Biochemist: The starting design is a nanobody against the transcription factor TFIIB cyclin-like domain-containing protein of Gigaspora margarita.

The target, possibly one domain of that protein: MGLMTSEERICSKISQRIEELGLLTGRTQNTIAAATIHFITNTFNISLSIEKIALVSGMAVHSIKSVSRMIYSEKMKISDLLGD

The starting binder: QVQLQESGGGLVQAGGSLRLSCAVSGSIAHILGMDWYRQAPGKQRELVASLSFRGNTNYADSVKGRFTITRDNAKNTVYLQMNSLKPEDTAVYYCHAFAIGLGGGVGLEHYWGQGTQVTVSS

Predicted complex (target, then binder):
Amino acid sequence: MGLMTSEERICSKISQRIEELGLLTGRTQNTIAAATIHFITNTFNISLSIEKIALVSGMAVHSIKSVSRMIYSEKMKISDLLGD
Amino acid sequence: QVQLQESGGGLVQAGGSLRLSCAVSGSIAHILGMDWYRQAPGKQRELVASLSFRGNTNYADSVKGRFTITRDNAKNTVYLQMNSLKPEDTAVYYCHAFAIGLGGGVGLEHYWGQGTQVTVSS
């Protein structure tokens, strides 16, 4: 697997944890993927709009926001992965 | 389509310098990290240098102080400046990017170049 940067490792762990959460709630993988990218872009202040994510993913903005709110409201170890 | 195009490889005498370049093009929204790996014949591919989009760097012990990874964000290009080259640096050098991809959907993707040969003669 090689030596990833800390950012690569954090993003991979965030993606894994969100996928696990999405499976528990029955959301589709496409919606989970779009919401994961939206979460990562907000977390790292990356300029990629939710509208662009929606367009490319084929998911409605509302659906992405719904999954994102669920992720944000969950008491998970995601904050520990970010390293405040 | 995403392409990583390496350049700058070649033959150089020991003690010399080379600068490798890797240009990224295609359906990428944001690059999270770019790395250089190398593989000598009969050996496993090893990480040489890494650079995150936030500027954090990491180097293999064997190249610390001799190699420097830098980035030109305007050109989506990463460089590997290789100084004080030794015969043991002889390898194929591969560019790698970890990015938010836009092709066929949105996702976290790994992209690899095809490699460029660096040969250091004594």
């Amino acid at each position: 697997m090689g030596l990833m940067t800390s950012e690569e490792r954090i993003c991979s762990k965030i993606s894994q944890r969100i996928e696990e959460l999405g499976l528990l709630t029955g959301r589709t993988q496409n919606t989970i993927a779009a919401a994961t990218i939206h979460f990562i872009t907000n977390t790292f202040n990356i300029s990629l709009s939710i509208e662009k994510i929606a367009l490319v993913s084929g998911m409605a903005v509302h659906s992405i926001k719904s999954v994102s709110r669920m992720i944000y409201s969950e008491k998970m170890k995601i904050s520990d992965l970010l390293g405040d | 389509q995403v392409q990583l195009q390496e350049s700058g490889g070649g033959l150089v005498q020991a003690g010399g310098s080379l600068r490798l370049s890797c240009a990224v093009s295609g359906s990428i929204a944001h690059i999270l990290g770019m790395d250089w790996y190398r593989q000598a014949p009969g050996k496993q591919r090893e990480l040489v240098a890494s650079l995150s989009f936030r500027g954090n760097t990491n180097y293999a012990d064997s190249v610390k102080g001799r190699f420097t990874i830098t980035r030109d964000n305007a050109k989506n290009t990463v460089y590997l400046q290789m100084n004080s080259l030794k015969p043991e640096d002889t390898a194929v050098y591969y560019c790698h990017a970890f990015a938010i991809g836009l092709g066929g959907g949105v996702g976290l993707e790994h992209y690899w170049g095809q490699g460029t040969q660096v040969t250091v003669s004594s």

How does it sit?

Structural biologist: Numbered sequentially rather than by an antibody scheme, its CDR3 loop lays Ile100, Leu102, Val106 and Leu108 over a hydrophobic patch including target Ile37, Ile40 and Val56. Binder Phe98 meets target Glu8 and Cys11, CDR2 gathers around target Glu7, and CDR1 reaches target Ile46 and Leu48. Every structure, gain, loss and tie here is computed, not measured.

Biochemist: Would a variant with Gly33 to Ser and Val106 to Ile be predicted to bind less well than the start?

Structural biologist: No, it is predicted to bind better, and becomes the reference, the best design so far, on which further swaps are made. Position 33 moves from grazing target Glu8 to resting on target Thr5. Position 106 keeps target Ile37 but trades target Ala34 and Ser57 for Ile53 and Val56. Those larger hydrophobic partners may suit isoleucine, though either swap could be responsible.

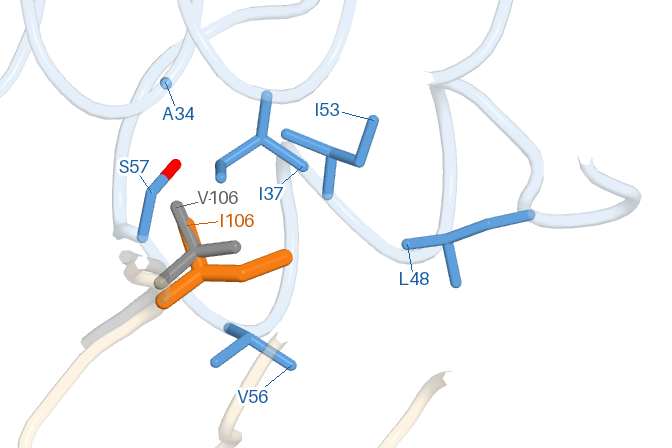
Val106 to Ile near target Ile37, Ile53 and Val56, with the old side chain gray, the new one orange and target residues blue. Each close-up shows one of several predicted models, with close polar atoms joined by dashes; only those that persist from model to model count as bonds in the text.

Biochemist: Are Leu32 to Asn and Ser52 to Gly likely to make the binder stickier?

Structural biologist: No, the prediction is far less sticky. In the reference, Ser52 hydrogen-bonds to target Glu7, while Leu32 skims target Glu7, Cys11 and Ile46. The variant has no reliable pose, so any cost of losing the hydroxyl or the hydrophobic side chain is an inference.

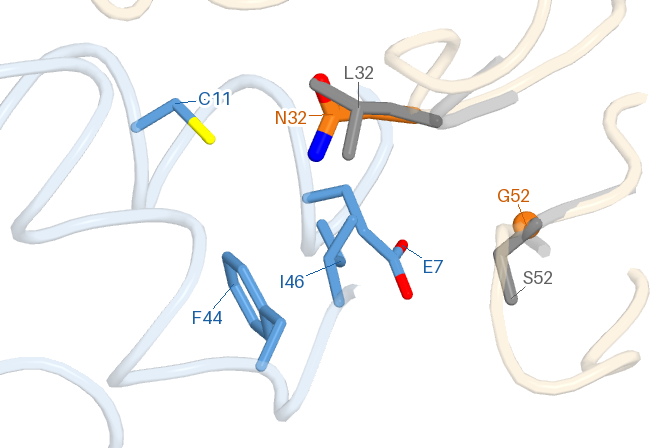
Leu32 to Asn and Ser52 to Gly, laid onto the reference pose, near target Glu7, Cys11 and Ile46.

Biochemist: True or false: with Ser52 to Glu and Arg54 to Ala, predicted binding falls below the reference.

Structural biologist: True, predicted binding falls a long way. Both original residues engage target Glu7, Arg54 through a salt bridge. The new arrangement is uncertain, but removing a positive charge and adding a negative one beside that glutamate plausibly creates repulsion.

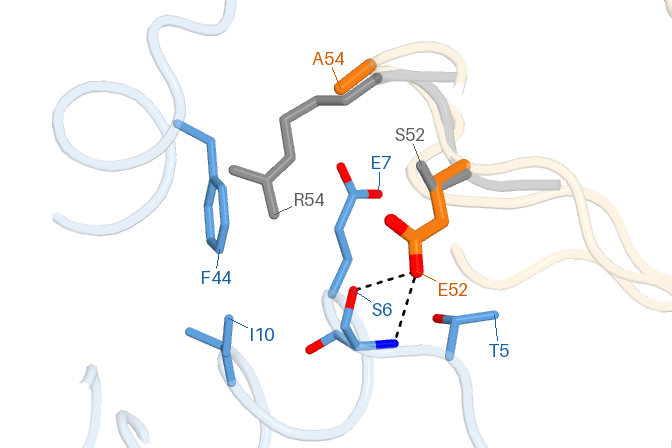
Ser52 to Glu and Arg54 to Ala near target Glu7 and Phe44.

Biochemist: Briefly, what is the expected effect of Ser33 to Gln with Phe98 to Arg?

Structural biologist: They are expected to diminish binding greatly. Ser33 lies against target Thr5, and Phe98 against target Glu8 and Cys11. The variant cannot be placed with confidence. Glutamine may be too long, or arginine a poor substitute for the ring despite the nearby acid.

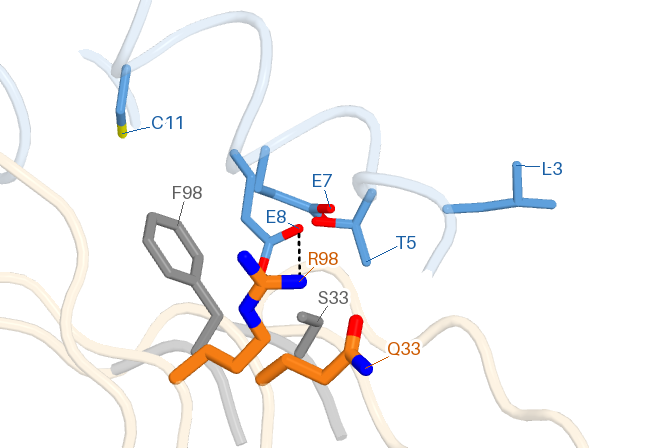
Phe98 to Arg and Ser33 to Gln near target Thr5, Glu8 and Cys11.

Biochemist: Is Ser52 to Tyr with Asn58 to Tyr an improvement or a regression?

Structural biologist: A large predicted regression. Ser52 bonds to target Glu7, and Asn58 only brushes target Leu3. Two bulky rings might crowd this part of the interface, but there is no trustworthy pose to show it.

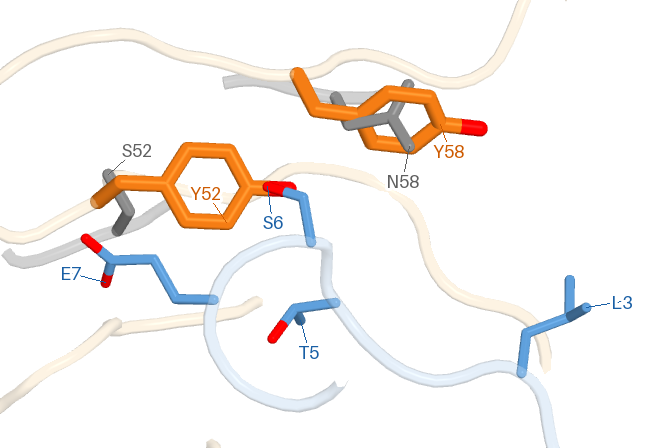
Ser52 to Tyr and Asn58 to Tyr near target Leu3 and Glu7.

Biochemist: Would Leu32 to His with Ser52 to Arg be expected to bind less well than the reference?

Structural biologist: Yes, less well, by prediction. His32 gains a hydrogen bond to target Glu7, and Arg52 replaces serine's hydrogen bond with a salt bridge to that residue. However, binder Phe53 leaves target Glu7 and Phe44, and binder Leu108 leaves target Ile37. The new polar contacts may not repay the lost packing.

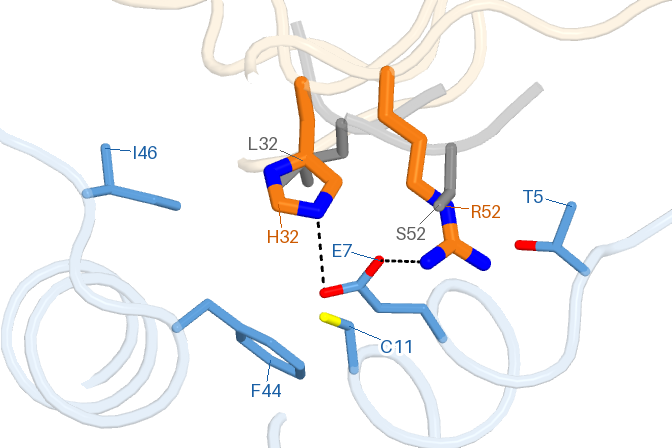
Leu32 to His and Ser52 to Arg near target Glu7 and Phe44.

Biochemist: Should Asn56 to Arg with Asn58 to Asp make it stickier?

Structural biologist: No, predicted binding is about unchanged, so the reference stays. The asparagines graze target Glu7 and Leu3, and their replacements graze target Ser6. Both positions seem peripheral enough to tolerate this pair of charges.

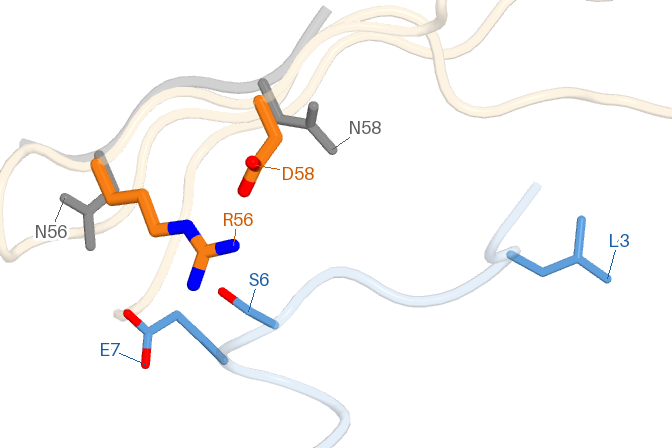
Asn56 to Arg and Asn58 to Asp near target Leu3, Ser6 and Glu7.

Biochemist: True or false: with Phe53 to Ile and Phe98 to Asn, the binder no longer matches the reference.

Structural biologist: True, it is predicted to bind much less well. Phe53 covers target Glu7, Phe44 and Ile46, while Phe98 covers target Glu8 and Cys11. No dependable pose emerges without them. Their broad aromatic surfaces may matter, though the two losses cannot be separated.

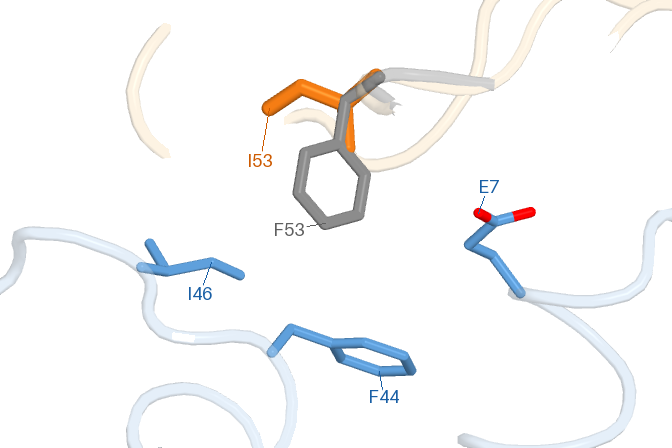
Phe53 to Ile, laid onto the reference pose, near target Glu7, Phe44 and Ile46.

Biochemist: In short, what is expected from Ile106 to Val with Gly107 to Tyr?

Structural biologist: They are expected to weaken binding. Valine keeps target Ile37 and Val56 but loses target Ile53. Tyrosine, like glycine, hardly reaches target Ile37. Isoleucine's extra carbon may be useful, or the loop may need glycine's flexibility.

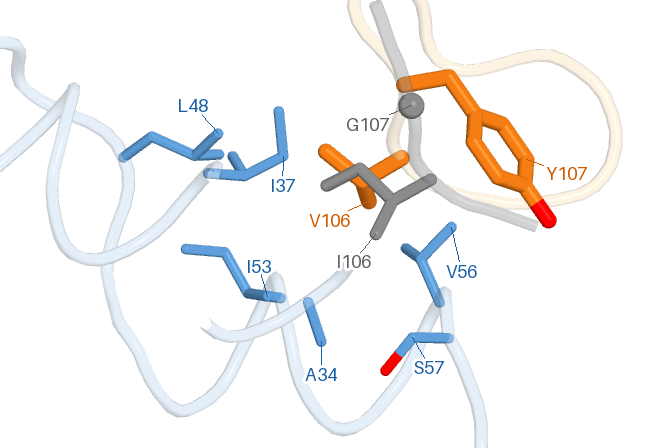
Ile106 to Val and Gly107 to Tyr near target Ile37, Ile53 and Val56.

Biochemist: Improvement or regression for Ser33 to Phe with Ser50 to Asp?

Structural biologist: A severe regression in the predictions. Both serines sit against target Thr5, and where their replacements settle is unclear. A site accommodating two small side chains may lack room for a ring or disfavor a charge.

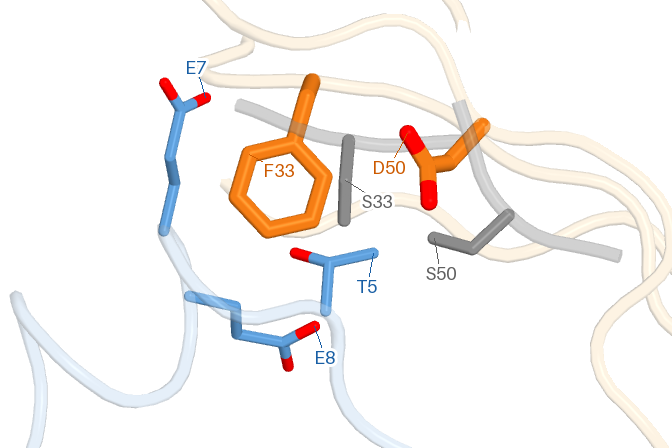
Ser33 to Phe and Ser50 to Asp near target Thr5, Glu7 and Glu8.

Biochemist: Would Ser33 to Thr with Phe53 to Tyr lower predicted binding?

Structural biologist: No, it is predicted to bind about as well, and neither swap is kept. Position 33 shifts from target Thr5 to Glu7. Tyr53 still touches target Phe44 and Ile46, adding a hydrogen bond to the former's backbone, while binder Ser52 loses its bond to target Glu7. Gains and losses may cancel.

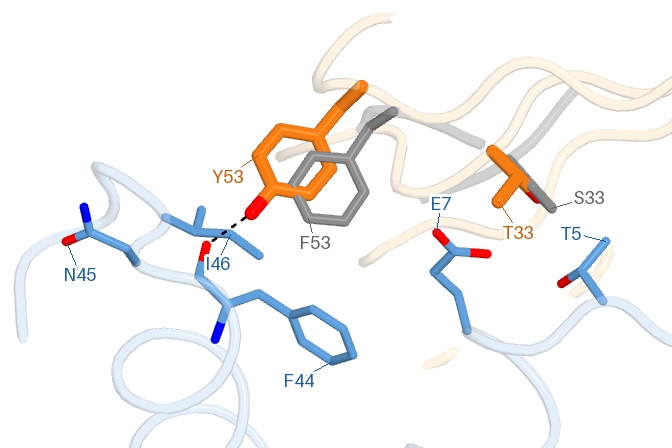
Phe53 to Tyr and Ser33 to Thr near target Thr5, Glu7, Phe44 and Ile46.

Biochemist: True or false: Phe98 to Ser with Gly105 to Asp falls short of the reference.

Structural biologist: True, computed binding is far weaker. Serine removes the ring lying on target Glu8 and Cys11, and aspartate puts a charge where glycine skims hydrophobic target Val56. Either could hurt, and the pose is too uncertain to say more.

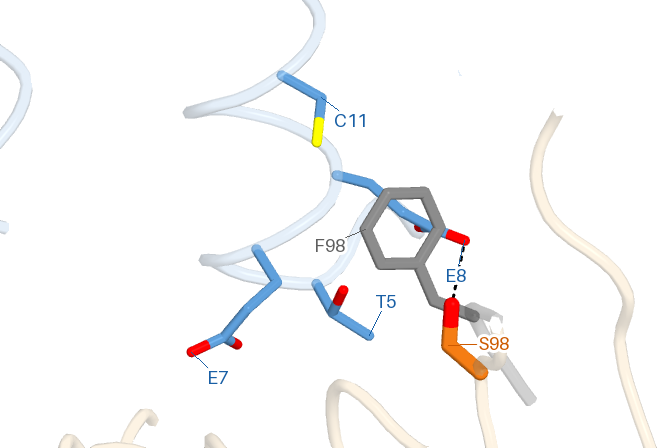
Phe98 to Ser near target Glu8 and Cys11.

Biochemist: What is the short answer for Phe98 to Tyr with Gly107 to Ala?

Structural biologist: Binding is expected to decline. Tyrosine retains target Glu8 and Cys11, and position 107 still only brushes target Ile37. Binder Ile106 even gains target Ala34, so the contacts do not explain the decline.

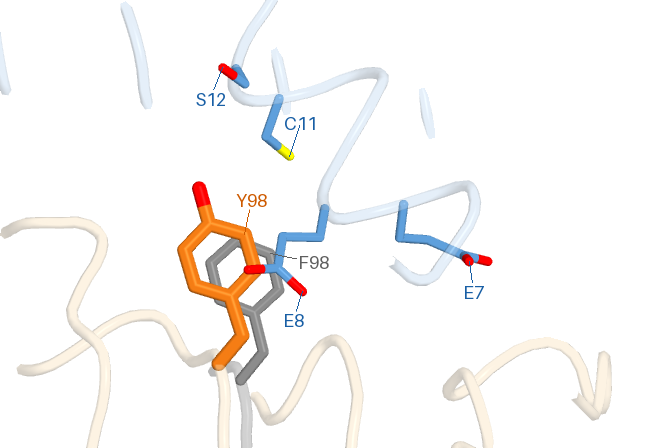
Phe98 to Tyr near target Glu8, Cys11 and Ser12.

Biochemist: Is His30 to Leu with Ser50 to Gln a step forward or back?

Structural biologist: A long step back in predicted binding. His30 rests on target Ile46 and Ser50 on target Thr5, but the variant finds no convincing placement. Leucine seems chemically compatible with target Ile46, so crowding by glutamine is a reasonable, unproven suspect.

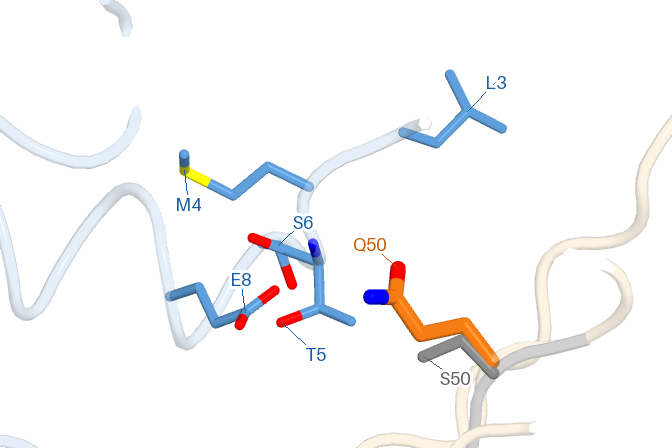
Ser50 to Gln, laid onto the reference pose, near target Leu3, Thr5 and Glu8.

Biochemist: Would Ser52 to Ile with His110 to Arg be predicted to bind less well?

Structural biologist: No, it is predicted to bind better, and becomes the reference. Arg110 keeps histidine's contact with target Glu8 and adds a salt bridge. Ile52 lies against target Glu7 without serine's hydrogen bond, so that bond is dispensable here. Binder Tyr37 also gains a hydrogen bond to the backbone of target Leu3. The charge pairing is a plausible benefit, but neither swap is isolated.

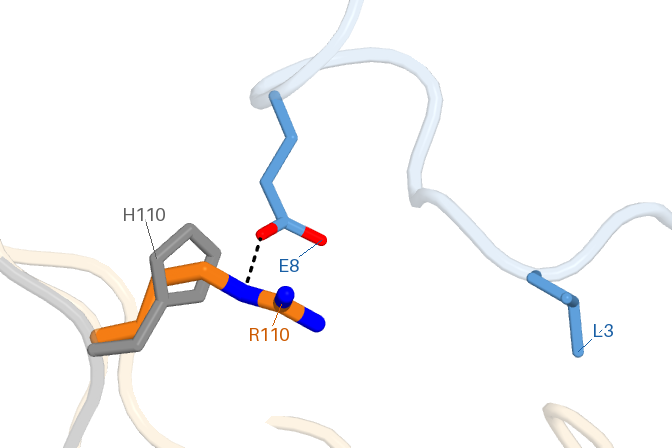
His110 to Arg near target Leu3 and Glu8.

Biochemist: Are Asp35 to Thr and Leu102 to Ile likely to make it stickier?

Structural biologist: Yes, it is modelled as stickier, and both swaps join the reference. Threonine touches target Thr5 more lightly than aspartate does, while position 102 stays on target Val56. Added contact does not explain this. Asp35 lies near target Glu8 in the starting design, so removing its charge may relieve repulsion.

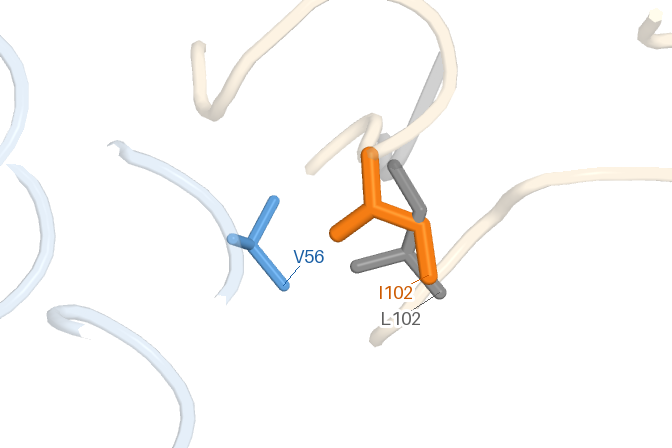
Leu102 to Ile beside target Val56.

Biochemist: True or false: with Ser50 to Thr and Gly105 to Ser, it no longer matches this reference.

Structural biologist: True, predicted binding is weaker. Position 50, now only skimming target Thr5, presses closer as threonine. Position 105 trades a faint contact with target Val56 for one with target Asn30, and binder Arg54 loses packing against target Glu7. Extra bulk at either site may shift the fit.

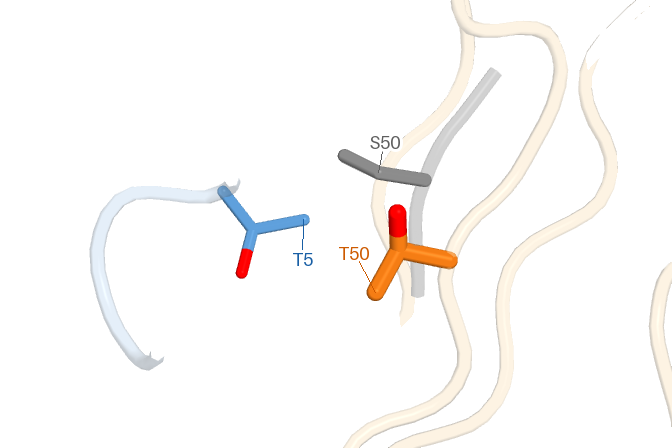
Ser50 to Thr beside target Thr5.

Biochemist: Briefly, what effect is expected from Thr35 to Tyr with Phe98 to Tyr?

Structural biologist: They are expected to reduce binding sharply. Where threonine grazes target Thr5, Tyr35 lies against it and hydrogen-bonds to target Glu8. Tyr98 keeps target Glu8 and Cys11. Binder Phe53 gains packing on target Glu7 and Phe44 as binder Arg54 loses it. The added bulk may force an unfavorable adjustment, though the contacts hardly explain so large a drop.

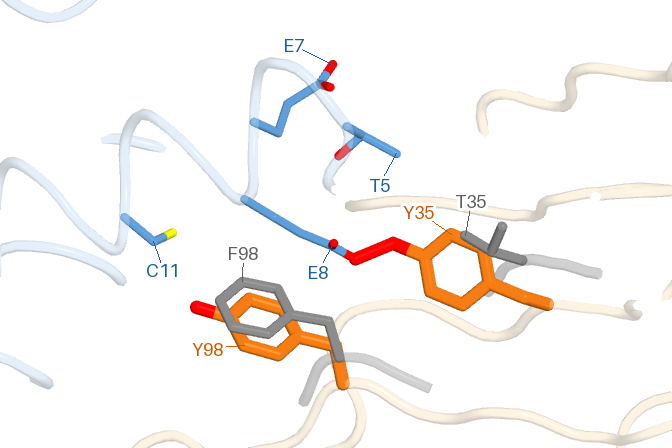
Phe98 to Tyr and Thr35 to Tyr near target Thr5, Glu8 and Cys11.

Biochemist: Is Phe98 to Met with Leu108 to Glu an improvement or a regression?

Structural biologist: A major predicted regression. Leu108 nestles among target Cys11, Ile37 and Ile40, and Phe98 shares target Cys11. The variant's pose is unresolved, but burying glutamate in that hydrophobic patch would probably be costly, and methionine lacks the ring's flat surface.

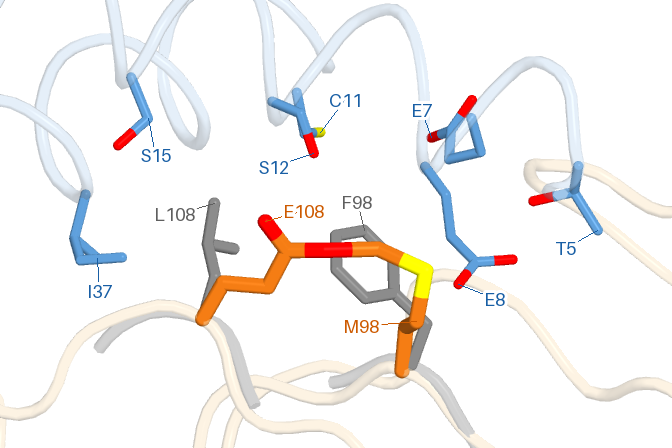
Leu108 to Glu and Phe98 to Met, laid onto the reference pose, near target Glu8, Cys11 and Ile37.

Biochemist: Which design comes out best overall?

Structural biologist: The one combining Gly33 to Ser, Asp35 to Thr, Ser52 to Ile, Leu102 to Ile, Val106 to Ile and His110 to Arg. It is predicted to bind far better than the start, with moderate confidence in its interface.

Its sequence: QVQLQESGGGLVQAGGSLRLSCAVSGSIAHILSMTWYRQAPGKQRELVASLIFRGNTNYADSVKGRFTITRDNAKNTVYLQMNSLKPEDTAVYYCHAFAIGIGGGIGLERYWGQGTQVTVSS

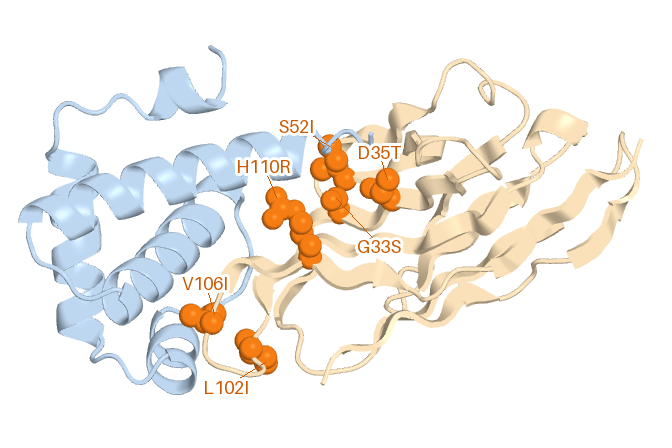
The final complex, with the target pale blue, the binder pale orange and side chains that differ from the start as orange spheres.

Biochemist: What does this target want from a binder?

Structural biologist: The predictions favor a hydrophobic CDR3, with Ile100, Ile102, Ile106 and Leu108 covering target Ile37, Ile40, Ile53 and Val56, and Phe98 against target Glu8 and Cys11. They favor positive partners for the acids, with binder Arg54 at target Glu7 and binder Arg110 at target Glu8. Near target Thr5, they prefer small, uncharged residues at binder positions 33, 35 and 50, with serine at 50. Binder position 52 accommodates serine or isoleucine.

Because the swaps come in pairs, each preference is an inference. Still, every variant replacing binder Phe98, Leu32, Ser50, Gly105 or Gly107 fares worse. The predictions also argue against acids facing the target's glutamates or hydrophobic patch, and against bulky side chains near target Thr5, even when they add a hydrogen bond.